Researcher: The target is 6,7-dimethyl-8-ribityllumazine synthase from Pseudomonadota: MEVLPKRILIIDANYYDEISANLMNGINSAIEDLGQKDTKIKKSNIFLSHRVVSGALEIPQAINLILSNEFHHSFDNRISGIIAVGCVIRGETSHYDIVADNSARGIMDLSFKYNIPITNAILTVDNYDQALKRSKDKGQHALKALLGLIDLMIIDDF

The starting nanobody, numbered sequentially along its chain, is: QLQLVESGGGLVQPGGSLRLSCEASGFTFGFLIMGWYRQAPGKQRELVAFIGIMGALKYADSVKGRFTISRDNAKNTVYLQMNSLRPEDTAIYYCATRPDYDRRRRKSDLYWGKGTPVTVSS

Predicted starting complex, target first:
């Protein structure tokens, strides 16, 4: 029986590198928790790819550039889902609202364009302490949400 | 390589109950979307119940309220609890998975086991 792995792409705007590391740890922990059961099985059916960009506004652009490449739509290399990882902290200027709103909208538009589920783990917070607190569990929640969207996408195809 | 092994079928009287089990091996169970299909003599296989990775549920209309699908990821097992069984439930019951979640490939083949026969008769 041939079973293709699920390829999950992570686009990580790691400007706040500790926050990104916490988000990535949550994603990896969720995969381990879901996959922990049978020590006789050594092969994972989830492959993570991790790509880094400098800021949240680059995330939609990176997704579009990657998904416009025919390689990522081929039988063996297609992407099953995407997680956007990052952090936007409100500063002393109005830049925060532009970055937060347009990165989220761009991600949603790309999910519709390519019919690929994308979950948003970009923290939008008022300060770094909020970011640290939220970063502890948001990565895990984003992975679980992605898998839940996959459930919903194919429920009628069963 | 993925293997699905069903058990728990048998002969039961109308109104009775059975619990089917399906153990998966050769793949990480927690990332499998799982279902039960059945095939009565002379008919096509039909979906009975589906359970997603994160607990999404679907039942055929004919079994709603009588059948319950569940999973135990620690045991790599999916269950079908069948209550209030009727002669029309007589079929071979197959555990199945559809590992390809890519929507553009919507028609990928199901992977399923050998089946476990269920007969409901007096």
């Amino acid at each position: 029986m041939e079973v293709l792995p699920k390829r999950i792409l992570i686009i990580d705007a790691n400007y706040y590198d500790e926050i990104s590391a916490n988000l990535m740890n949550g994603i990896n922990s969720a995969i381990e928790d879901l996959g922990q059961k049978d020590t006789k099985i050594k092969k994972s059916n989830i492959f993570l790819s991790h790509r880094v960009v400098s800021g949240a506004l680059e995330i939609p652009q990176a997704i579009n550039l990657i998904l416009s490449n025919e390689f990522h739509h081929s039988f063996d290399n297609r992407i099953s889902g995407i997680i956007a990882v990052g952090c936007v902290i409100r500063g002393e200027t109005s830049h925060y609202d532009i970055v937060a709103d347009n990165s989220a909208r761009g991600i949603m538009d790309l999910s519709f364009k390519y019919n690929i589920p994308i979950t948003n783990a970009i923290l939008t917070v008022d300060n770094y302490d909020q970011a640290l607190k939220r970063s502890k569990d948001k990565g895990q929640h984003a992975l679980k949400a992605l898998l839940g969207l996959i459930d919903l996408m194919i429920i009628d195809d069963f | 390589q993925l293997q699905l092994v069903e058990s728990g079928g048998g002969l039961v009287q109308p109104g009775g109950s059975l619990r089917l089990s399906c153990e998966a091996s050769g793949f990480t169970f927690g990332f499998l979307i799982m279902g039960w299909y059945r095939q009565a003599p002379g008919k096509q296989r039909e979906l009975v119940a589906f359970i997603g990775i994160m607990g999404a549920l679907k039942y055929a209309d004919s079994v709603k309220g009588r059948f319950t699908i569940s999973r135990d990821n620690a045991k790599n097992t999916v269950y079908l609890q069948m209550n209030s069984l009727r002669p029309e439930d007589t079929a071979i019951y197959y555990c199945a998975t559809r590992p390809d979640y890519d929507r553009r490939r919507r028609k990928s083949d199901l992977y399923w086991g050998k089946g476990t026969p269920v007969t409901v008769s007096s």

Modeller: All structures here are computed, so every effect on binding is a prediction, not a measurement.

Researcher: What do T28Y and F31W do together in the binder's CDR1?

Modeller: They give a predicted loss. Originally, T28 touches target G35, while F31 nestles among target I31, L34, G35, N45 and I46. The variant cannot be placed reliably, so its contacts offer no explanation. The starting design remains the current lead.

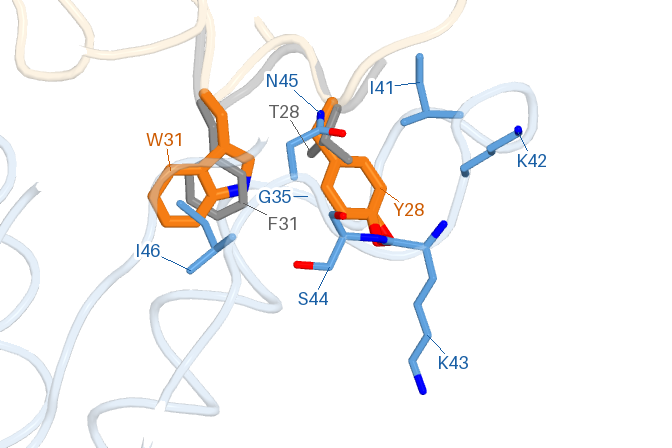
T28Y and F31W near target G35, N45 and I46, with old side chains gray, new ones orange and target residues blue. Throughout, dashed lines are the polar contacts of just the one model drawn; the description keeps to bonds found in a majority of the models.

Researcher: What about A56T in CDR2 with R103Y in CDR3?

Modeller: This variant is more likely to bind, by the model, and becomes the current lead. Threonine keeps alanine's contact with target D151 and adds a hydrogen bond to it, while tyrosine, like arginine, rests against target M153. A hydroxyl suits a neighboring carboxylate, but either swap could be responsible.

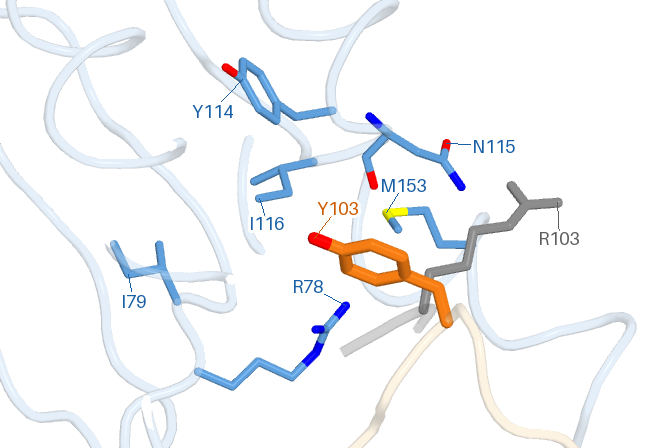
R103Y near target R78, I116 and M153.

Researcher: And Y111M in CDR3?

Modeller: Predicted binding is essentially unchanged, so Y111 stays. Both side chains lie against target M1, suggesting that this contact needs no aromatic ring.

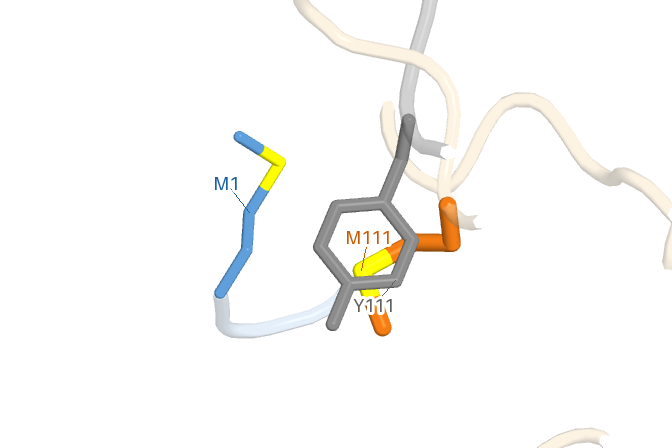
Y111M beside target M1.

Researcher: How does G30A in CDR1 fare?

Modeller: It is predicted to strengthen binding and joins the current lead. Glycine only grazes target L34, and alanine brushes L34, G35 and D38. Binder Q1 also gains a hydrogen bond to the target M1 backbone. The faint local contacts explain little, though alanine may steady the loop.

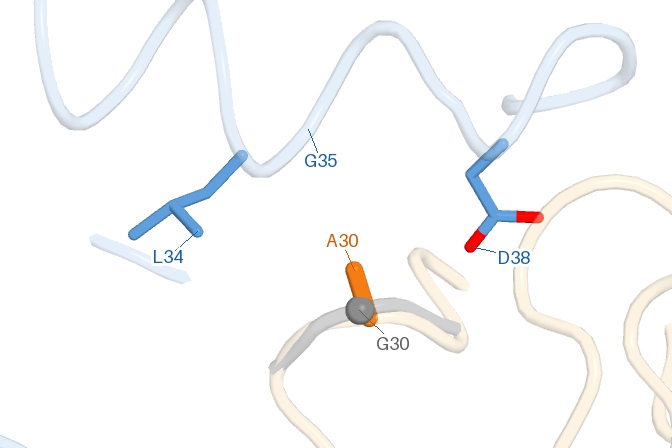
G30A near target L34, G35 and D38.

Researcher: What happens with P99R in CDR3?

Modeller: A predicted gain, and the swap is kept. Proline touches target V3 and makes a backbone hydrogen bond to target K6. Arginine instead lies along target M1, hydrogen-bonds to the E2 backbone and pairs backbone to backbone with L4. Its reach and its backbone NH, which proline lacks, may suit the target's N-terminal stretch.

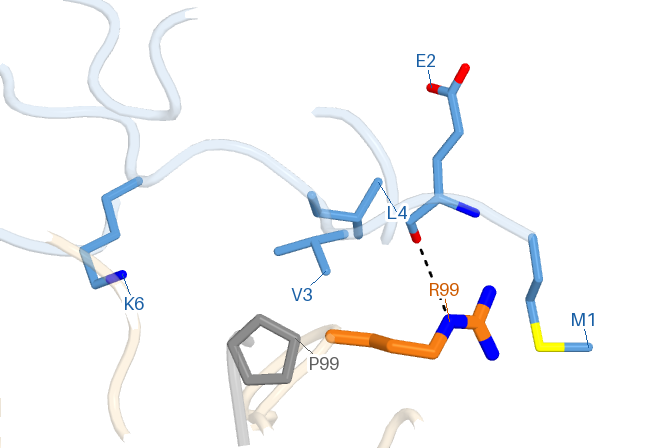
P99R alongside target M1, E2, V3, L4 and K6.

Researcher: What does F31W do by itself?

Modeller: It brings a large predicted loss, so F31 stays. Tryptophan meets the same mostly nonpolar target patch, including I31, L34, I46 and L147, but the backbone hydrogen bond to target K6 disappears. The larger ring may fit poorly and displace the loop.

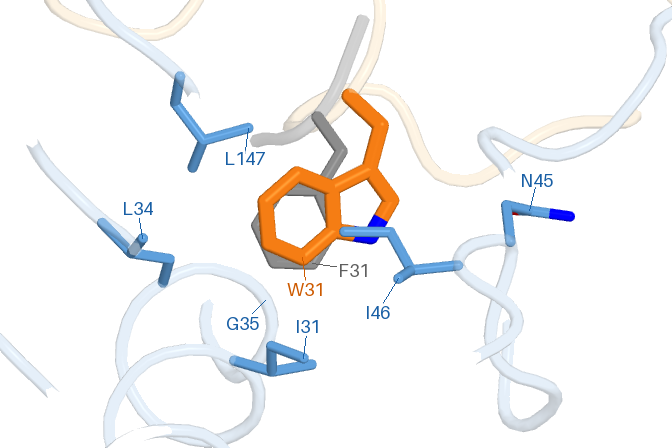
F31W among target I31, L34, I46 and L147.

Researcher: How about Y101W with R104Y in CDR3?

Modeller: By the model, this variant is far less likely to bind, and it is dropped. Tryptophan touches target K6 and I154 but lacks tyrosine's hydrogen bond to target D157. Position 104 trades a salt bridge with target E70 for contact with target F71, and binder D100 loses its bridge to target R78. These polar losses may matter, though neither swap is isolated.

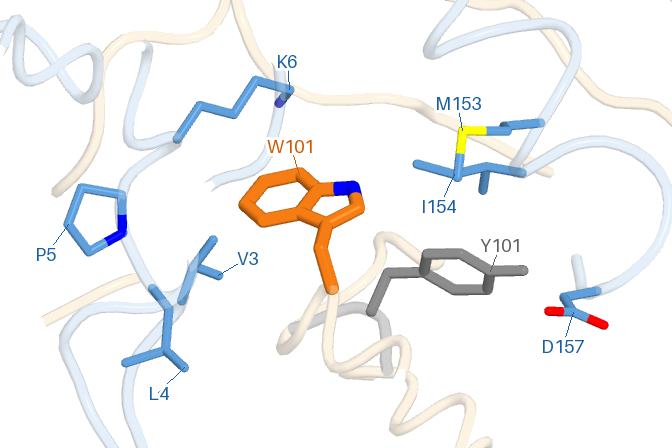
Y101W near target K6, M153, I154 and D157.

Researcher: And D102S with R106N, in the same loop?

Modeller: The pair is predicted to weaken binding, so the current lead stands. Serine still touches target R78 but cannot form aspartate's salt bridge. Asparagine gives up arginine's bridge to target D157 and finds no lasting partner. Removing both charge pairs plausibly accounts for the result.

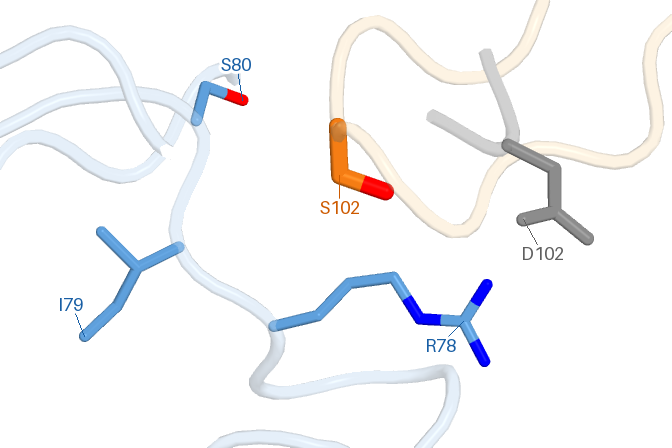
D102S near target R78, I79 and S80, with the old binder laid onto the new pose.

Researcher: What comes of T28R in CDR1?

Modeller: A predicted loss, and it is not kept. Contact with target G35 persists, while the backbone hydrogen bond moves from target K43 to N45. Binder F31 loses its bond to target K6, and binder K58 its salt bridge to target D156, so the cost may lie in a wider shift.

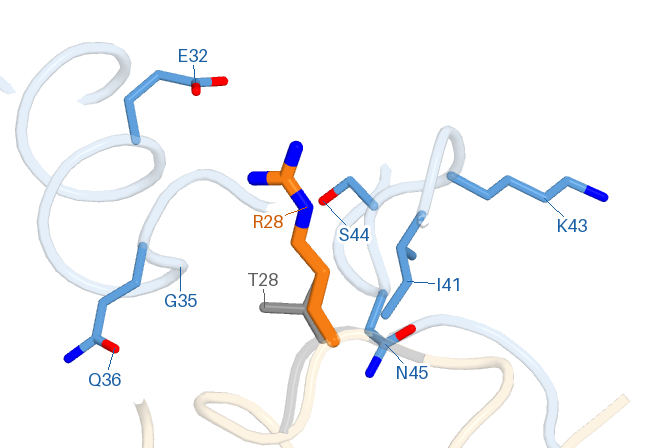
T28R near target G35, K43 and N45.

Researcher: What about R99K in CDR3?

Modeller: Lysine makes binding less likely, by the model, so R99 stays. It gives up the hydrogen bonds to target E2 and L4 and settles against target L4, F75 and R78, putting like charges close together. Positive charge alone seems insufficient at this position.

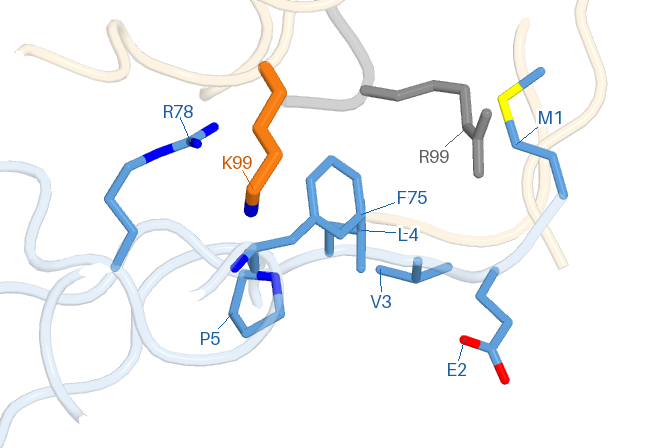
R99K near target M1, E2, L4, F75 and R78.

Researcher: How do T28Q in CDR1 and R98V in CDR3 fare?

Modeller: Together they are predicted to strengthen binding, and both enter the current lead. Position 28 exchanges target G35 and K43 for I41 and N45, hydrogen-bonding with the latter. Valine keeps arginine's contacts with target I154 and F158 without placing a positive charge beside target K6. Both changes make chemical sense, but their contributions cannot be separated.

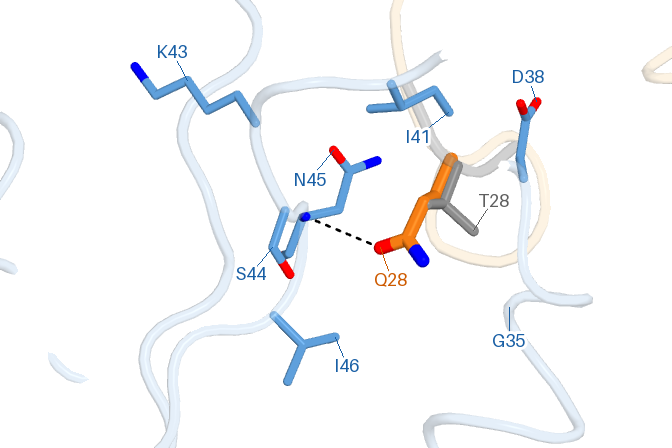
T28Q near target G35, I41, K43 and N45.

Researcher: What does F31I do in the binder?

Modeller: Predicted binding holds about level, and F31 stays. Isoleucine retains only target N45 and I46, losing the rest of the patch and the hydrogen bond to target K6. That suggests tryptophan's problem here is bulk more than the missing bond.

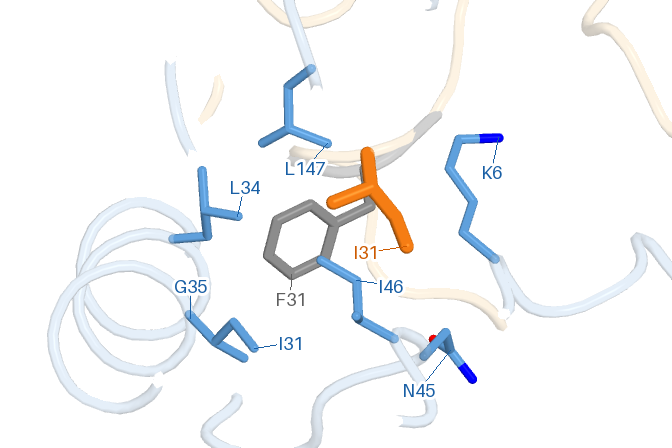
Binder F31I among target K6, I31, L34, N45 and I46.

Researcher: And I53R in CDR2 with Y111W in CDR3?

Modeller: This variant shows a predicted loss and is set aside. Arginine gains a salt bridge to target D151 but abandons isoleucine's contacts with target K6 and L147, and binder T56 loses its hydrogen bond to D151. Tryptophan still touches target M1. Arginine may compete with T56, though Y111W could contribute too.

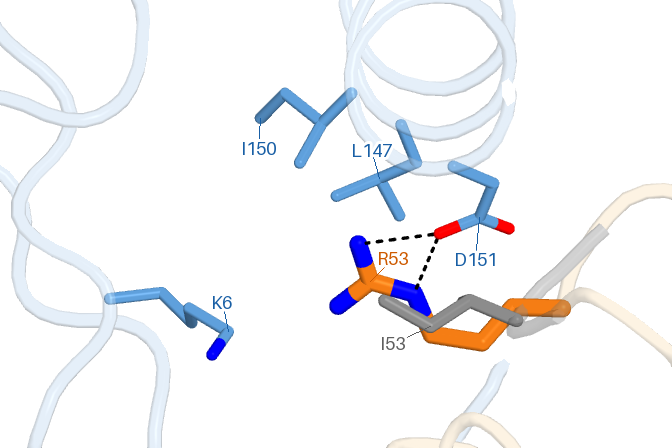
I53R near target K6, L147, I150 and D151.

Researcher: What if I53R comes with S108M in CDR3?

Modeller: Binding is predicted to weaken sharply, and neither swap is kept. Arginine again bridges to target D151, this time retaining L147, and binder T56 and F31 lose hydrogen bonds in both variants. Methionine extends serine's contact with target F158 to I154 and D157. The repeated disruption casts suspicion on I53R, although it never appears alone.

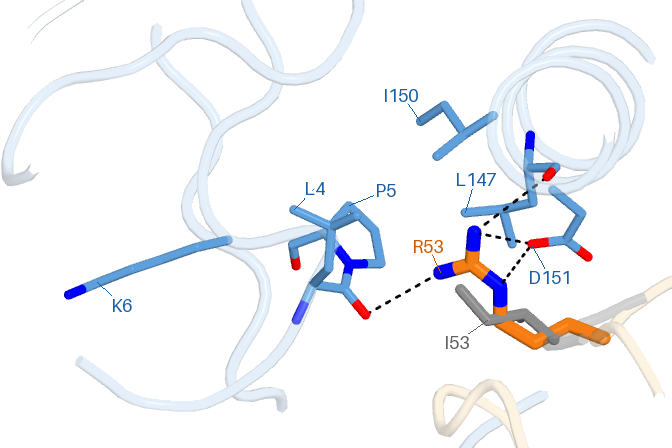
I53R near target P5, K6, L147 and D151.

Researcher: How does G55D in CDR2 compare?

Modeller: It makes no appreciable predicted difference, so glycine stays. Either residue only skims target D151, probably too lightly for the added charge to matter.

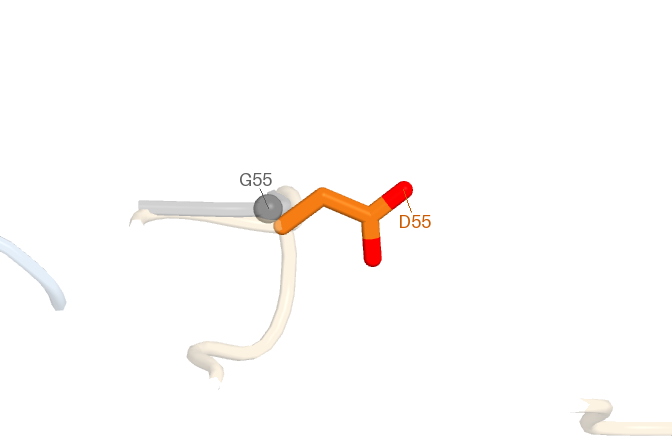
G55D, with no target residue close enough to be drawn.

Researcher: What about V98I in CDR3?

Modeller: The variant is about as likely to bind, by the model, and V98 remains. Both branched side chains sit against target I154 and F158, and the extra carbon finds no new partner.

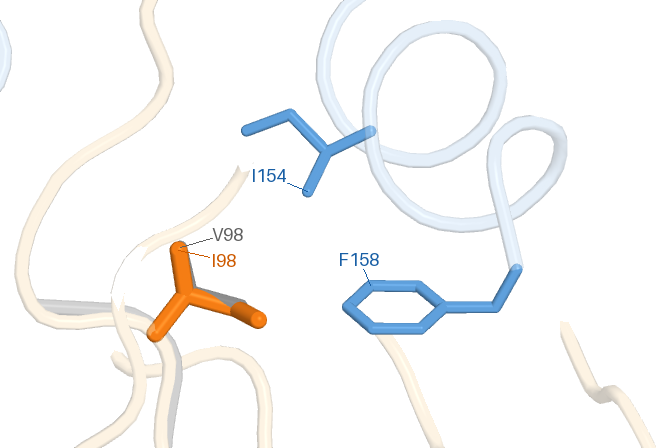
V98I beside target I154 and F158.

Researcher: And R106H, further along that loop?

Modeller: The predicted effect is neutral, leaving R106 in place. Histidine replaces the salt bridge to target D157 with a hydrogen bond, so a polar contact may be enough.

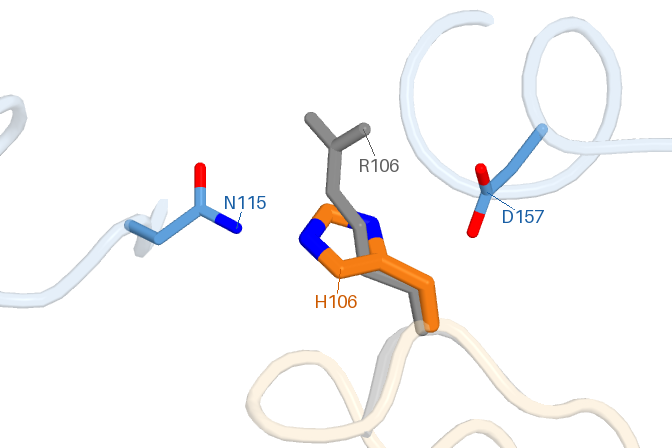
R106H near target N115 and D157.

Researcher: Which design comes out best overall?

Modeller: The current lead, carrying T28Q, G30A, A56T, R98V, P99R and R103Y. By the model, it is far more likely to bind than the start, and its interface is predicted with confidence.

Its sequence is: QLQLVESGGGLVQPGGSLRLSCEASGFQFAFLIMGWYRQAPGKQRELVAFIGIMGTLKYADSVKGRFTISRDNAKNTVYLQMNSLRPEDTAIYYCATVRDYDYRRRKSDLYWGKGTPVTVSS

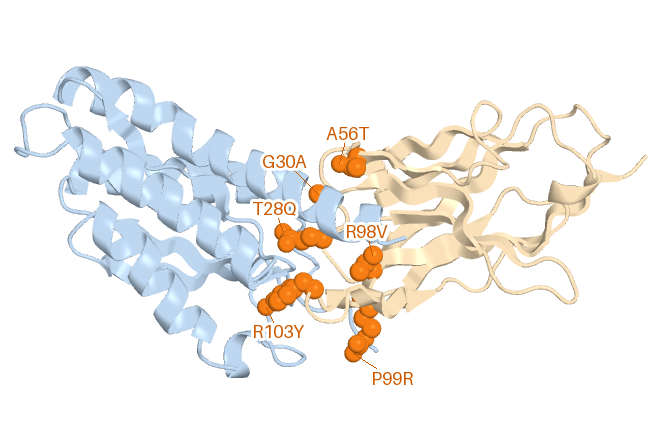
The whole final complex, with the target pale blue, the binder pale orange and side chains that differ from the start as orange spheres.

Researcher: What does this target want from a binder?

Modeller: The predictions favor nonpolar contacts bordered by well-matched polar ones. Binder I33, F50, V98 and L110 cover target I154, I155 and F158, while binder I53 and M54 meet target L147. Position 98 accepts valine or isoleucine, and position 31, against target I46, takes phenylalanine or isoleucine.

Single swaps support alanine at binder position 30 and arginine at 99, along the target's N-terminus. Paired swaps support Q28 by target N45, T56 by target D151, and Y103, which in the final complex reaches target H72, H73, R78 and I116. The predictions also favor keeping acidic D100 and D102 facing target R78, basic R104 facing target E70, and hydrogen-bonding side chains at 101 and 106 facing target D157.

They disfavor tryptophan at 31, arginine at 28 and lysine at 99. With less certainty about the individual swaps, they also argue against arginine at 53 and against stripping CDR3 of its polar contacts.